# Sixteen variants of a minibinder against a DUF4382 domain

The target is a DUF4382 domain-containing protein from Bacteroidota.

Target sequence: MKRLLSLSLLLPFLFCSLSCKKTKEKVDELTEFDISYSNNISVPSQTMSMNVPVDFTTPDVPTQSVSKFSEHKTTEDLVSEIKFTKMRVSVSSGNLDFLKSLSVYVKASGVGEQLIATKNPIPTGLTTLDLDLQDVNIKNFIIQPNIQFRVTVTIDASTLAGQTLNLAETAHVKATLIK

Starting design, a 72-residue minibinder: NDYYDQYGGGYYQQWRQQLRNAHDNVRNARFAVEELEERAKAGDREAARQLPQAERNLEQAIEDYERLFDQQ

In silico complex, binder last:
């Protein structure tokens, strides 16, 4: 008697709990996702003045935001927030020791420019480096057809050999579908 | 709009309107579930009785919304 009554009470509760969890997971899938970019920055051979900031800017980087949002069943109208959550710099040869510090800005025509990541000082011996991210909403940049990244560095060398830096970015998107 | 919107602009605008409507339906269905959940938590037996249908309505609204992205 008691076991049958307890089992009956547990079964309806268990079914309701499982249904609510499935529905909430579906809602979550429609509200948040990641997008990624990868960009190369050419650093030419040159003589440098030490401790003087130097800028390198990417070409136009297509955001592909319309197709990326559609893949995740949303549009820009329904996106409330986009923030970078990872930004990694790497070199194709050697290491990053020629850099003392690094700052990354995102740019878009008609929007302006925003600091999004830094590292100072850069640890020695690295071929890859994860940057410290700013907590800023970059939706207004990502919804543009093209953006650029401007990288400002402080050089720890009097002469640079030519290098290619790769900048890999992950952005997290929050849609407003349910909120 | 891009070039492809020129050739099918009416279809794209209809789809955008359907999407806004489906979005509103999901939001409204979610609010209905949340209100019934709060009332059921407070001991309202009728709200607890209505909750399964409200959850099915939310699931249907989500399916209708997702279908708009599958009808390419």
């Amino acid at each position: 008697m008691k076991r049958l009554l307890s089992l009956s009470l547990l079964l309806p509760f268990l079914f309701c709990s499982l249904s609510c969890k499935k529905t909430k997971e579906k809602v979550d899938e429609l509200t948040e996702f990641d997008i990624s970019y990868s960009n190369n920055i050419s650093v030419p051979s040159q003589t440098m003045s030490m401790n003087v900031p130097v800028d390198f800017t990417t070409p136009d980087v297509p955001t592909q935001s319309v197709s990326k949002f559609s893949e995740h069943k949303t549009t820009e109208d329904l996106v409330s927030e986009i923030k970078f959550t990872k930004m990694r710099v790497s070199v194709s040869s050697g290491n990053l020791d020629f850099l003392k510090s690094l700052s990354v800005y995102v740019k878009a025509s008609g929007v302006g420019e925003q600091l999004i990541a830094t590292k100072n000082p850069i640890p020695t011996g690295l071929t890859t480096l994860d940057l410290d991210l700013q907590d800023v909403n970059i939706k207004n940049f990502i919804i543009q057809p093209n953006i650029q990244f401007r990288v400002t560095v402080t050089i720890d060398a009097s002469t640079l050999a030519g290098q290619t830096l790769n900048l890999a970015e992950t952005a997290h998107v929050k849609a407003t579908l349910i909120k | 709009n891009d070039y492809y919107d020129q050739y099918g602009g009416g279809y794209y605008q209809q789809w955008r309107q359907q999407l806004r409507n489906a979005h509103d339906n999901v939001r409204n269905a979610r609010f209905a579930v949340e209100e019934l959940e709060e009332r059921a938590k407070a001991g309202d037996r009728e709200a607890a009785r209505q909750l399964p249908q409200a959850e099915r309505n939310l699931e249907q609204a989500i399916e209708d919304y997702e279908r708009l992205f599958d009808q390419q």

Everything reported here is computed, not measured: the complexes are predicted structures, and effects on binding are judged from how those modelled interfaces score.

1. What happens to the starting design with tyrosine in place of Arg16, aspartate in place of Glu55, alanine in place of Glu66 and methionine in place of Phe69? The variant comes out behind in the prediction, so the starting design stays the best design so far. Position 16 is in the binder's helix 2 and the other three are in helix 3. Neither the old nor the new binder is placed reliably on the target, so there are no contacts to explain the result, and no single swap can be blamed.

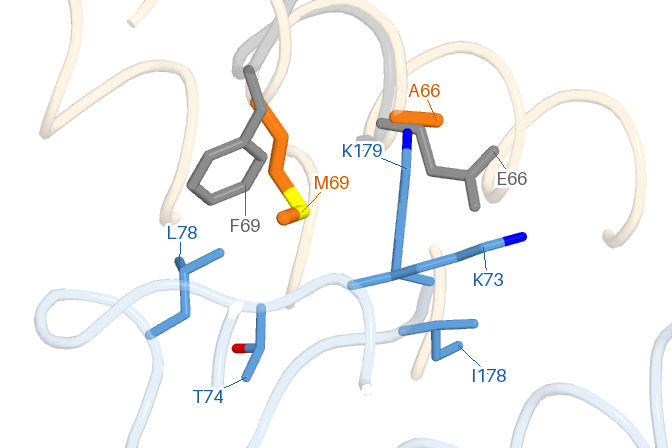
Methionine in place of Phe69 and alanine in place of Glu66 on the binder, with the old side chains gray, the new ones orange, and the target's Lys73, Thr74, Leu78, Ile178 and Lys179 blue. Here and below, any dashes link polar atoms that lie close in one sampled model; the text goes by what most predictions agree on, which may be fewer bonds.

2. From the same starting design, what do glutamine in place of Arg16 and tyrosine in place of Phe69 do? Together they are predicted to boost binding, and both are carried forward. The starting design gives no trustworthy contacts for comparison. In the new model, the binder's Gln16 has no lasting contact with the target, while Tyr69 lies against Lys73 and Thr74 in a target loop and its side chain hydrogen-bonds to the backbone of Thr74. A ring with a polar hydroxyl plausibly suits this polar loop, though the two swaps are not separated.

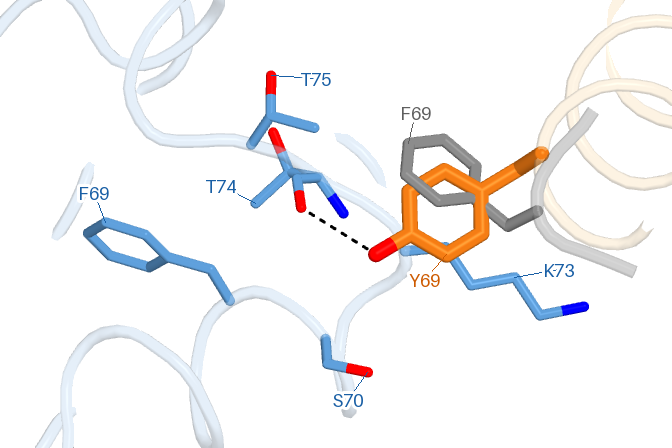
Tyrosine in place of the binder's Phe69, with the target's own Phe69 and its Ser70, Lys73, Thr74 and Thr75 drawn.

3. How does the best design so far respond to lysine in place of Glu37, in helix 2, and threonine in place of Pro52, in helix 3? Predicted binding drops a long way, and neither swap is kept. Before the change, the binder's Glu37 forms a salt bridge with the target's Lys24, while Pro52 has no lasting contact. The variant has no dependable placement, so its new contacts cannot be read. One likely factor is charge: a lysine at position 37 would repel Lys24 where glutamate attracts it.

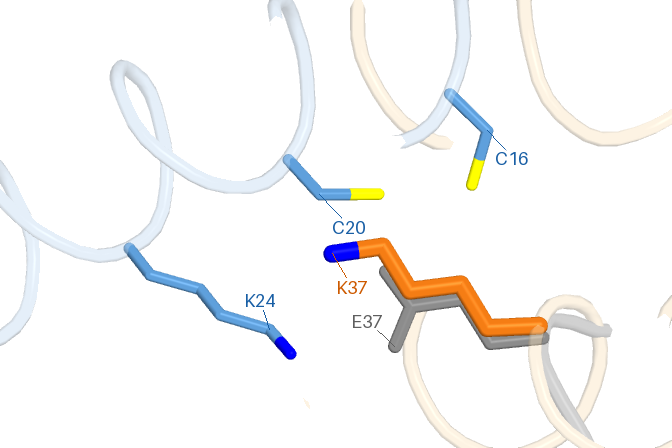
Lysine in place of the binder's Glu37, with the target's Cys16, Cys20 and Lys24 drawn.

4. What if a single residue changes, with phenylalanine in place of His23 in helix 2? The variant comes out ahead in the prediction and becomes the best design so far. The binder's His23 rests on the target's Leu78 and Leu177. Phe23 keeps Leu78, no longer has steady contact with Leu177, and gains Leu30, Thr31 and Ala175. The swap stands alone, so the gain belongs to it. Phenylalanine is larger and less polar than histidine, which probably suits a largely hydrophobic patch.

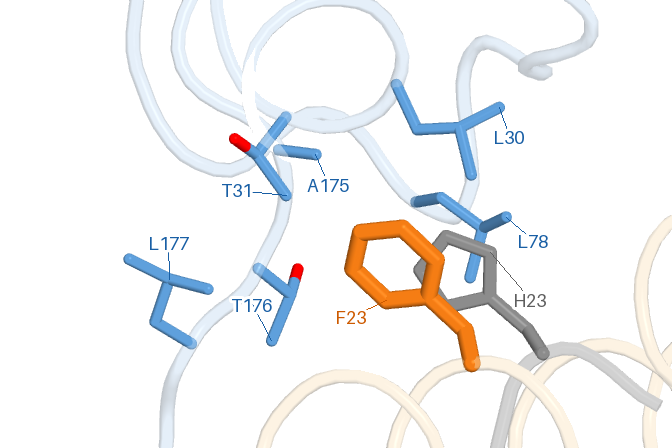
Phenylalanine in place of the binder's His23, with the target's Leu30, Thr31, Leu78, Ala175, Thr176 and Leu177 drawn.

5. Does trimming helix 2 matter, with alanine in place of Val33? Predicted binding stays about level, and the swap is not carried forward. The binder's Val33 makes only a slight contact with the target's Lys24, and Ala33 makes no lasting one. Elsewhere, the binder's Val26 loses its contact with the target's Val27. The likely reason for so small an effect is that Val33 contributes little to begin with.

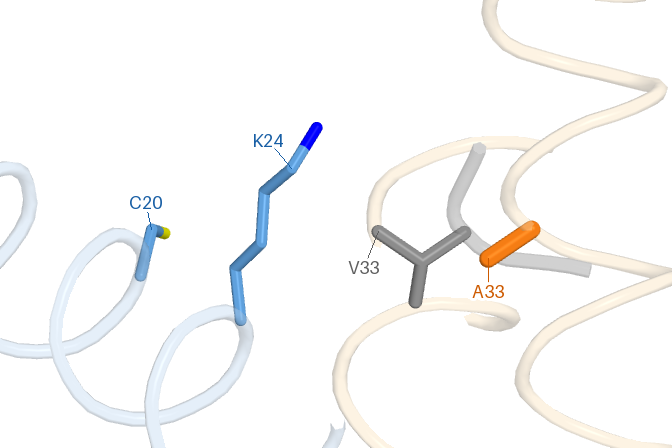
Alanine in place of the binder's Val33, with the target's Cys20 and Lys24 drawn.

6. What follows from two swaps in helix 2, tyrosine in place of Arg20 and aspartate in place of Glu37? The pair is predicted to diminish binding, so the best design so far is unchanged. The binder's Arg20 touches the target's Asp77 and Leu78 and forms a salt bridge with Asp77; Tyr20 keeps the touch but not the salt bridge. Glu37 pairs with Lys24, whereas the shorter Asp37 has no lasting contact. Losing two charge pairs may explain the drop, but the share of each is unknown.

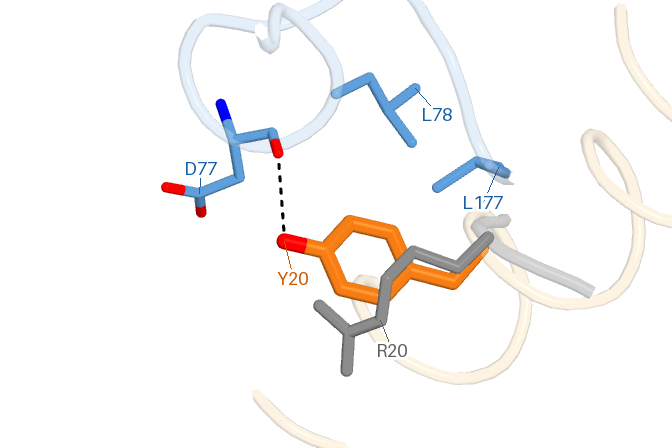
Tyrosine in place of the binder's Arg20, with the target's Asp77, Leu78 and Leu177 drawn.

7. Can four swaps work together: leucine in place of Asp24, tyrosine in place of Arg27 and glutamine in place of Glu37 in helix 2, with asparagine in place of Asp70 in helix 3? This variant comes out behind in the prediction and is set aside. Beforehand, the binder's Arg27 lies against the target's Leu177 and Ile178 and hydrogen-bonds to the backbone of Leu177. Glu37 and Asp70 form salt bridges with Lys24 and Lys73, and Asp24 has no steady contact. The new binder is not reliably placed. Removing both negative charges probably hurts, but the four effects remain tangled.

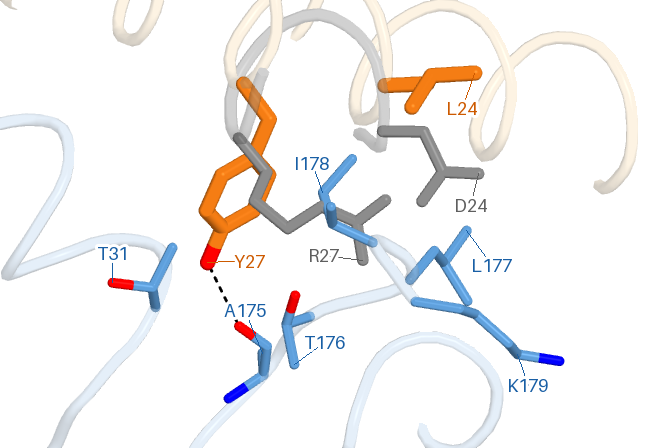
Tyrosine in place of the binder's Arg27 and leucine in place of its Asp24, with the target's Thr31, Ala175, Thr176, Leu177, Ile178 and Lys179 drawn.

8. What do glutamine in place of Asp24 and leucine in place of Val26, both in helix 2, bring? They are predicted to boost binding, and both join the best design so far. The binder's Asp24 has no steady contact, while Gln24 lightly meets the target's Leu177 and Ile178. Position 26 rests on Val27 before and after. Nearby, Trp15 gains Thr75, Phe23 gains Leu177, and Arg27 trades Leu177 for Thr176. The fuller set of contacts may account for the gain, without showing which swap matters more.

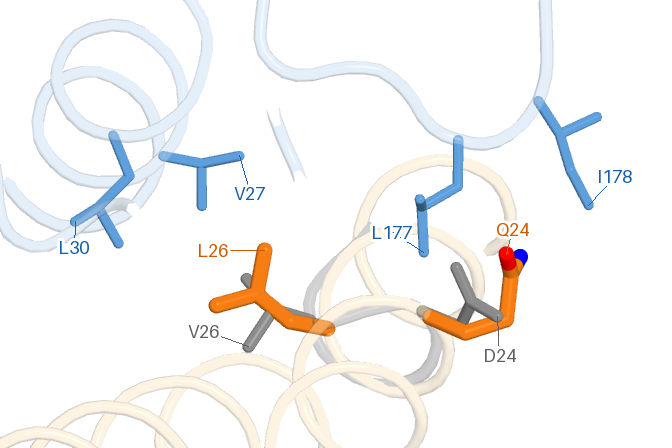
Leucine in place of the binder's Val26 and glutamine in place of its Asp24, with the target's Val27, Leu30, Leu177 and Ile178 drawn.

9. How does the design take arginine in place of Leu19, in helix 2, and glutamate in place of Asp70, in helix 3? Very badly: the variant falls far behind in the prediction, and the best design so far stands. The binder's Leu19 rests on the target's Leu78, and Asp70 forms a salt bridge with Lys73. The variant's placement is too uncertain to show what replaces them. Putting a charge where leucine meets leucine is a plausible cause, but the swap at Asp70 could also contribute.

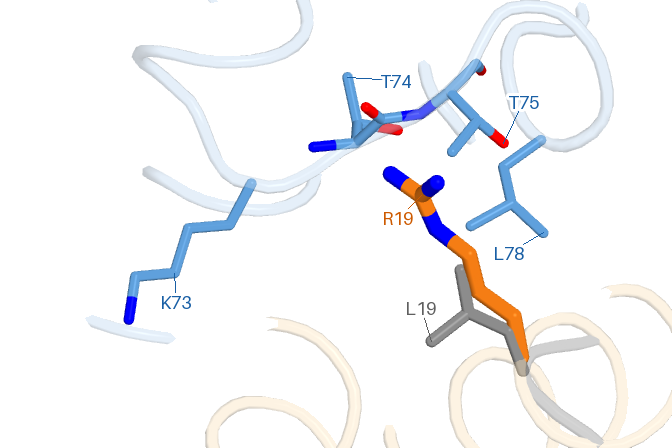
Arginine in place of the binder's Leu19, with the target's Lys73, Thr74, Thr75 and Leu78 drawn.

10. What becomes of binding with isoleucine in place of Phe23, in helix 2, and histidine in place of Glu55, in helix 3? It is predicted to diminish greatly, and neither swap is kept. The binder's Phe23 touches the target's Thr31, Leu78, Ala175 and Leu177, while Glu55 rests on Cys20. The new model gives no reliable view of either replacement. Isoleucine is hydrophobic but smaller than phenylalanine, so it may fill this site less well; the change at Glu55 prevents a firm conclusion.

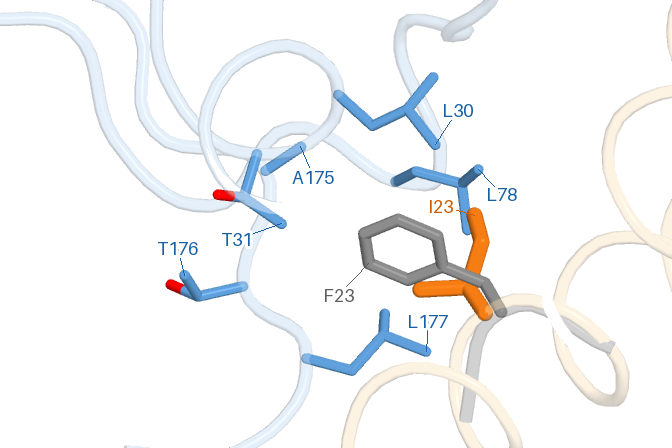
Isoleucine in place of the binder's Phe23, with the target's Leu30, Thr31, Leu78, Ala175, Thr176 and Leu177 drawn.

11. And with histidine in place of Arg20 and isoleucine in place of Gln24, both in helix 2? Here too the variant lands far behind in the prediction, leaving the best design so far as it was. The binder's Arg20 touches the target's Asp77 and Leu78 and has a salt bridge with Asp77; His20 manages only a faint contact with Leu78. Gln24's light contact with Leu177 and Ile178 disappears, as do those of Trp15 with Thr75 and Phe23 with Leu177. The lost salt bridge is a likely contributor, not a proven sole cause.

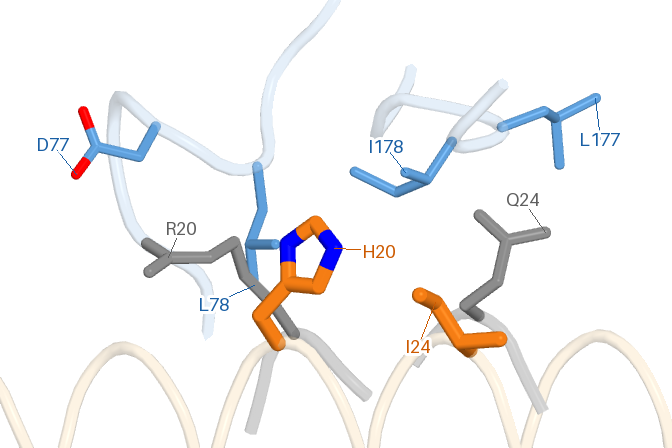
Histidine in place of the binder's Arg20 and isoleucine in place of its Gln24, with the target's Asp77, Leu78, Leu177 and Ile178 drawn.

12. What does phenylalanine in place of Tyr69, in helix 3, do by itself? On its own, it is predicted to diminish binding, and tyrosine stays. Both side chains lie against the target's Lys73 and Thr74, and Phe69 adds Thr75 but loses the hydrogen bond to the backbone of Thr74. Gln24 gains Leu177 and Tyr65 gains Lys73, while Arg20 loses its packing against Asp77 and Leu78, and Leu26 loses Val27. The missing hydroxyl offers a reasonable explanation in this version of the binder.

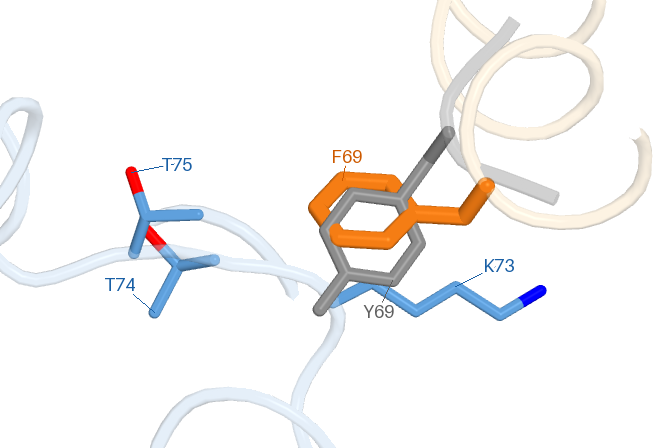
Phenylalanine in place of the binder's Tyr69, with the target's Lys73, Thr74 and Thr75 drawn.

13. Would leucine in place of Phe23, in helix 2, serve, alongside glutamine in place of Glu66, in helix 3? The prediction puts this variant far behind, and both swaps are dropped. The binder's Phe23 touches the target's Thr31, Leu78, Ala175 and Leu177, and Glu66 forms a salt bridge with Lys26. The variant has no settled pose to compare. Leucine lacks the aromatic ring and glutamine lacks the negative charge, so either loss could matter.

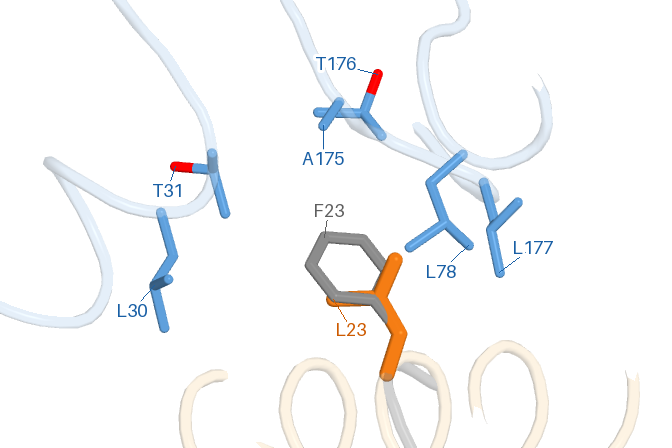
Leucine in place of the binder's Phe23, with the target's Leu30, Thr31, Leu78, Ala175, Thr176 and Leu177 drawn.

14. What is the effect of leucine in place of Arg27, in helix 2, and valine in place of Ile62, in helix 3? The variant comes out ahead in the prediction, and both swaps are carried forward. The binder's Arg27 rests on the target's Thr176, and Leu27 adds Leu177. Val62 keeps Lys26 but loses Val27. Gln24 gains Leu177, while Trp15 loses Thr75 and Arg20 loses its packing on Asp77. An uncharged, hydrophobic leucine plausibly suits Leu177, though the valine swap may share the credit.

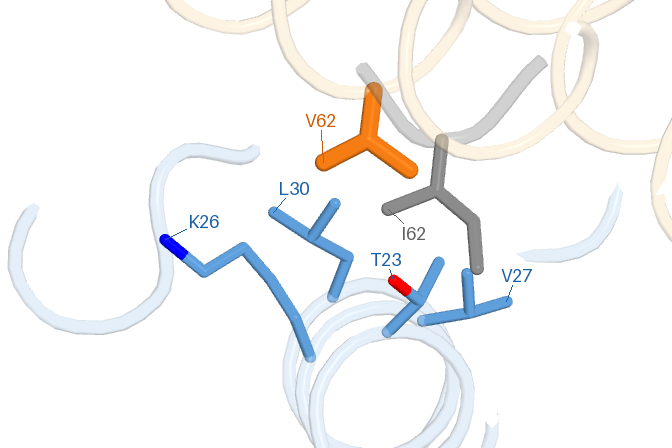
Valine in place of the binder's Ile62, with the target's Thr23, Lys26, Val27 and Leu30 drawn.

15. How do histidine in place of Trp15, in helix 2, and tryptophan in place of Asp70, in helix 3, fare? Predicted binding falls sharply, and the best design so far is retained. The binder's Trp15 only grazes the target's Thr75, and His15 has no lasting contact. Asp70's salt bridge with Lys73 vanishes, since Trp70 meets nothing steadily. Leu26 gains Leu30, but Leu19 loses Leu78, and Arg20 and Phe23 both lose Leu177. Losing the charge pair at position 70 probably contributes, though the swaps are not tested apart.

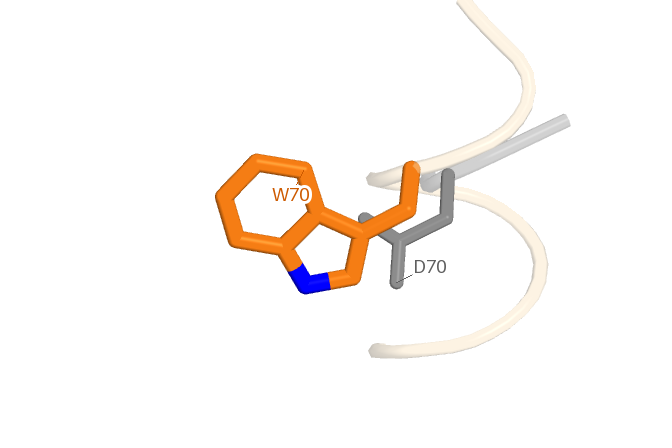
Tryptophan in place of the binder's Asp70, with no target residue close enough to be drawn.

16. What do serine in place of Asn1 in the opening loop, isoleucine in place of Leu26 and lysine in place of Phe31 in helix 2, and phenylalanine in place of Tyr69 in helix 3 do together? They are predicted to boost binding, and all four are carried forward. Positions 1 and 31 have no steady target contact before or after, and position 26 stays on the target's Val27. Phe69 keeps Lys73 and Thr74 but gives up the hydrogen bond to the backbone of Thr74. These contacts do not explain the gain, and it cannot be assigned to any one swap.

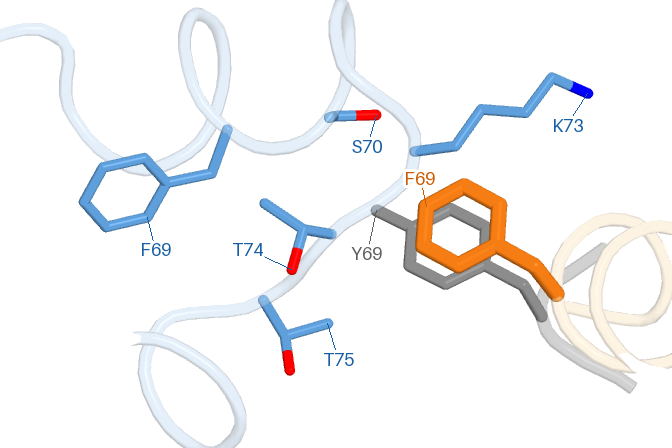
Phenylalanine in place of the binder's Tyr69, with the target's own Phe69 and its Ser70, Lys73, Thr74 and Thr75 drawn.

This last variant is the best design overall, predicted to bind far better than the starting design: SDYYDQYGGGYYQQWQQQLRNAFQNILNARKAVEELEERAKAGDREAARQLPQAERNLEQAVEDYERLFDQQ

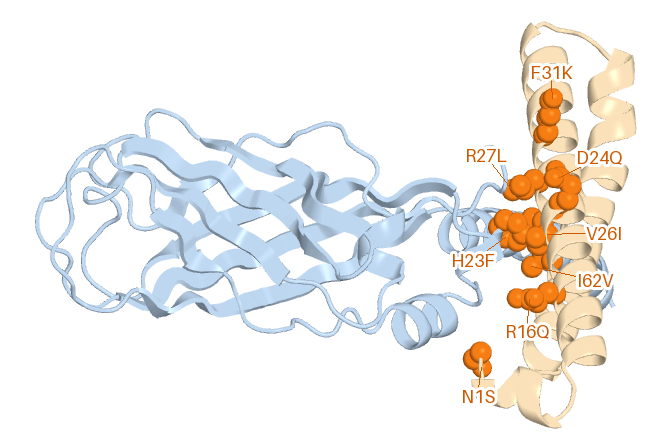
The whole final complex, with the target pale blue, the binder pale orange, and side chains that differ from the starting design shown as orange spheres.

What does this target want from a binder? The predictions favor two helices that combine a hydrophobic center with well-placed charges. In helix 2, Phe23 meets the target's Leu78, Ala175 and Leu177. Phenylalanine beats histidine there in a clean comparison, while leucine and isoleucine appear only in variants that fall far behind, each with another swap. Leu19 on Leu78 and Leu27 on Thr176 and Leu177 extend this surface; an arginine at position 19 is best avoided, with the caution that it was tried in company. Position 26 tolerates valine, leucine or isoleucine against Val27.

Around that center, charge should complement the target. Glu37, Glu66 and Asp70 pair with Lys24, Lys26 and Lys73, and Arg20 pairs with Asp77, although it also sits near the like-charged Lys179. Every variant that alters one of these four residues is predicted to do worse, but always alongside other swaps, so keeping them is sensible rather than proven. The shorter aspartate at position 37 and the longer glutamate at position 70 are no safer on this evidence.

Position 69 wants an aromatic side chain against Lys73 and Thr74, but the choice between tyrosine and phenylalanine depends on the rest of the binder: phenylalanine loses when swapped alone, yet is part of the final design. Gln24 does better in its setting than the hydrophobic replacements do in theirs. Tyr65, Leu58, Arg30 and Glu59 also touch the target in the final model, but they were never varied, so their importance remains open.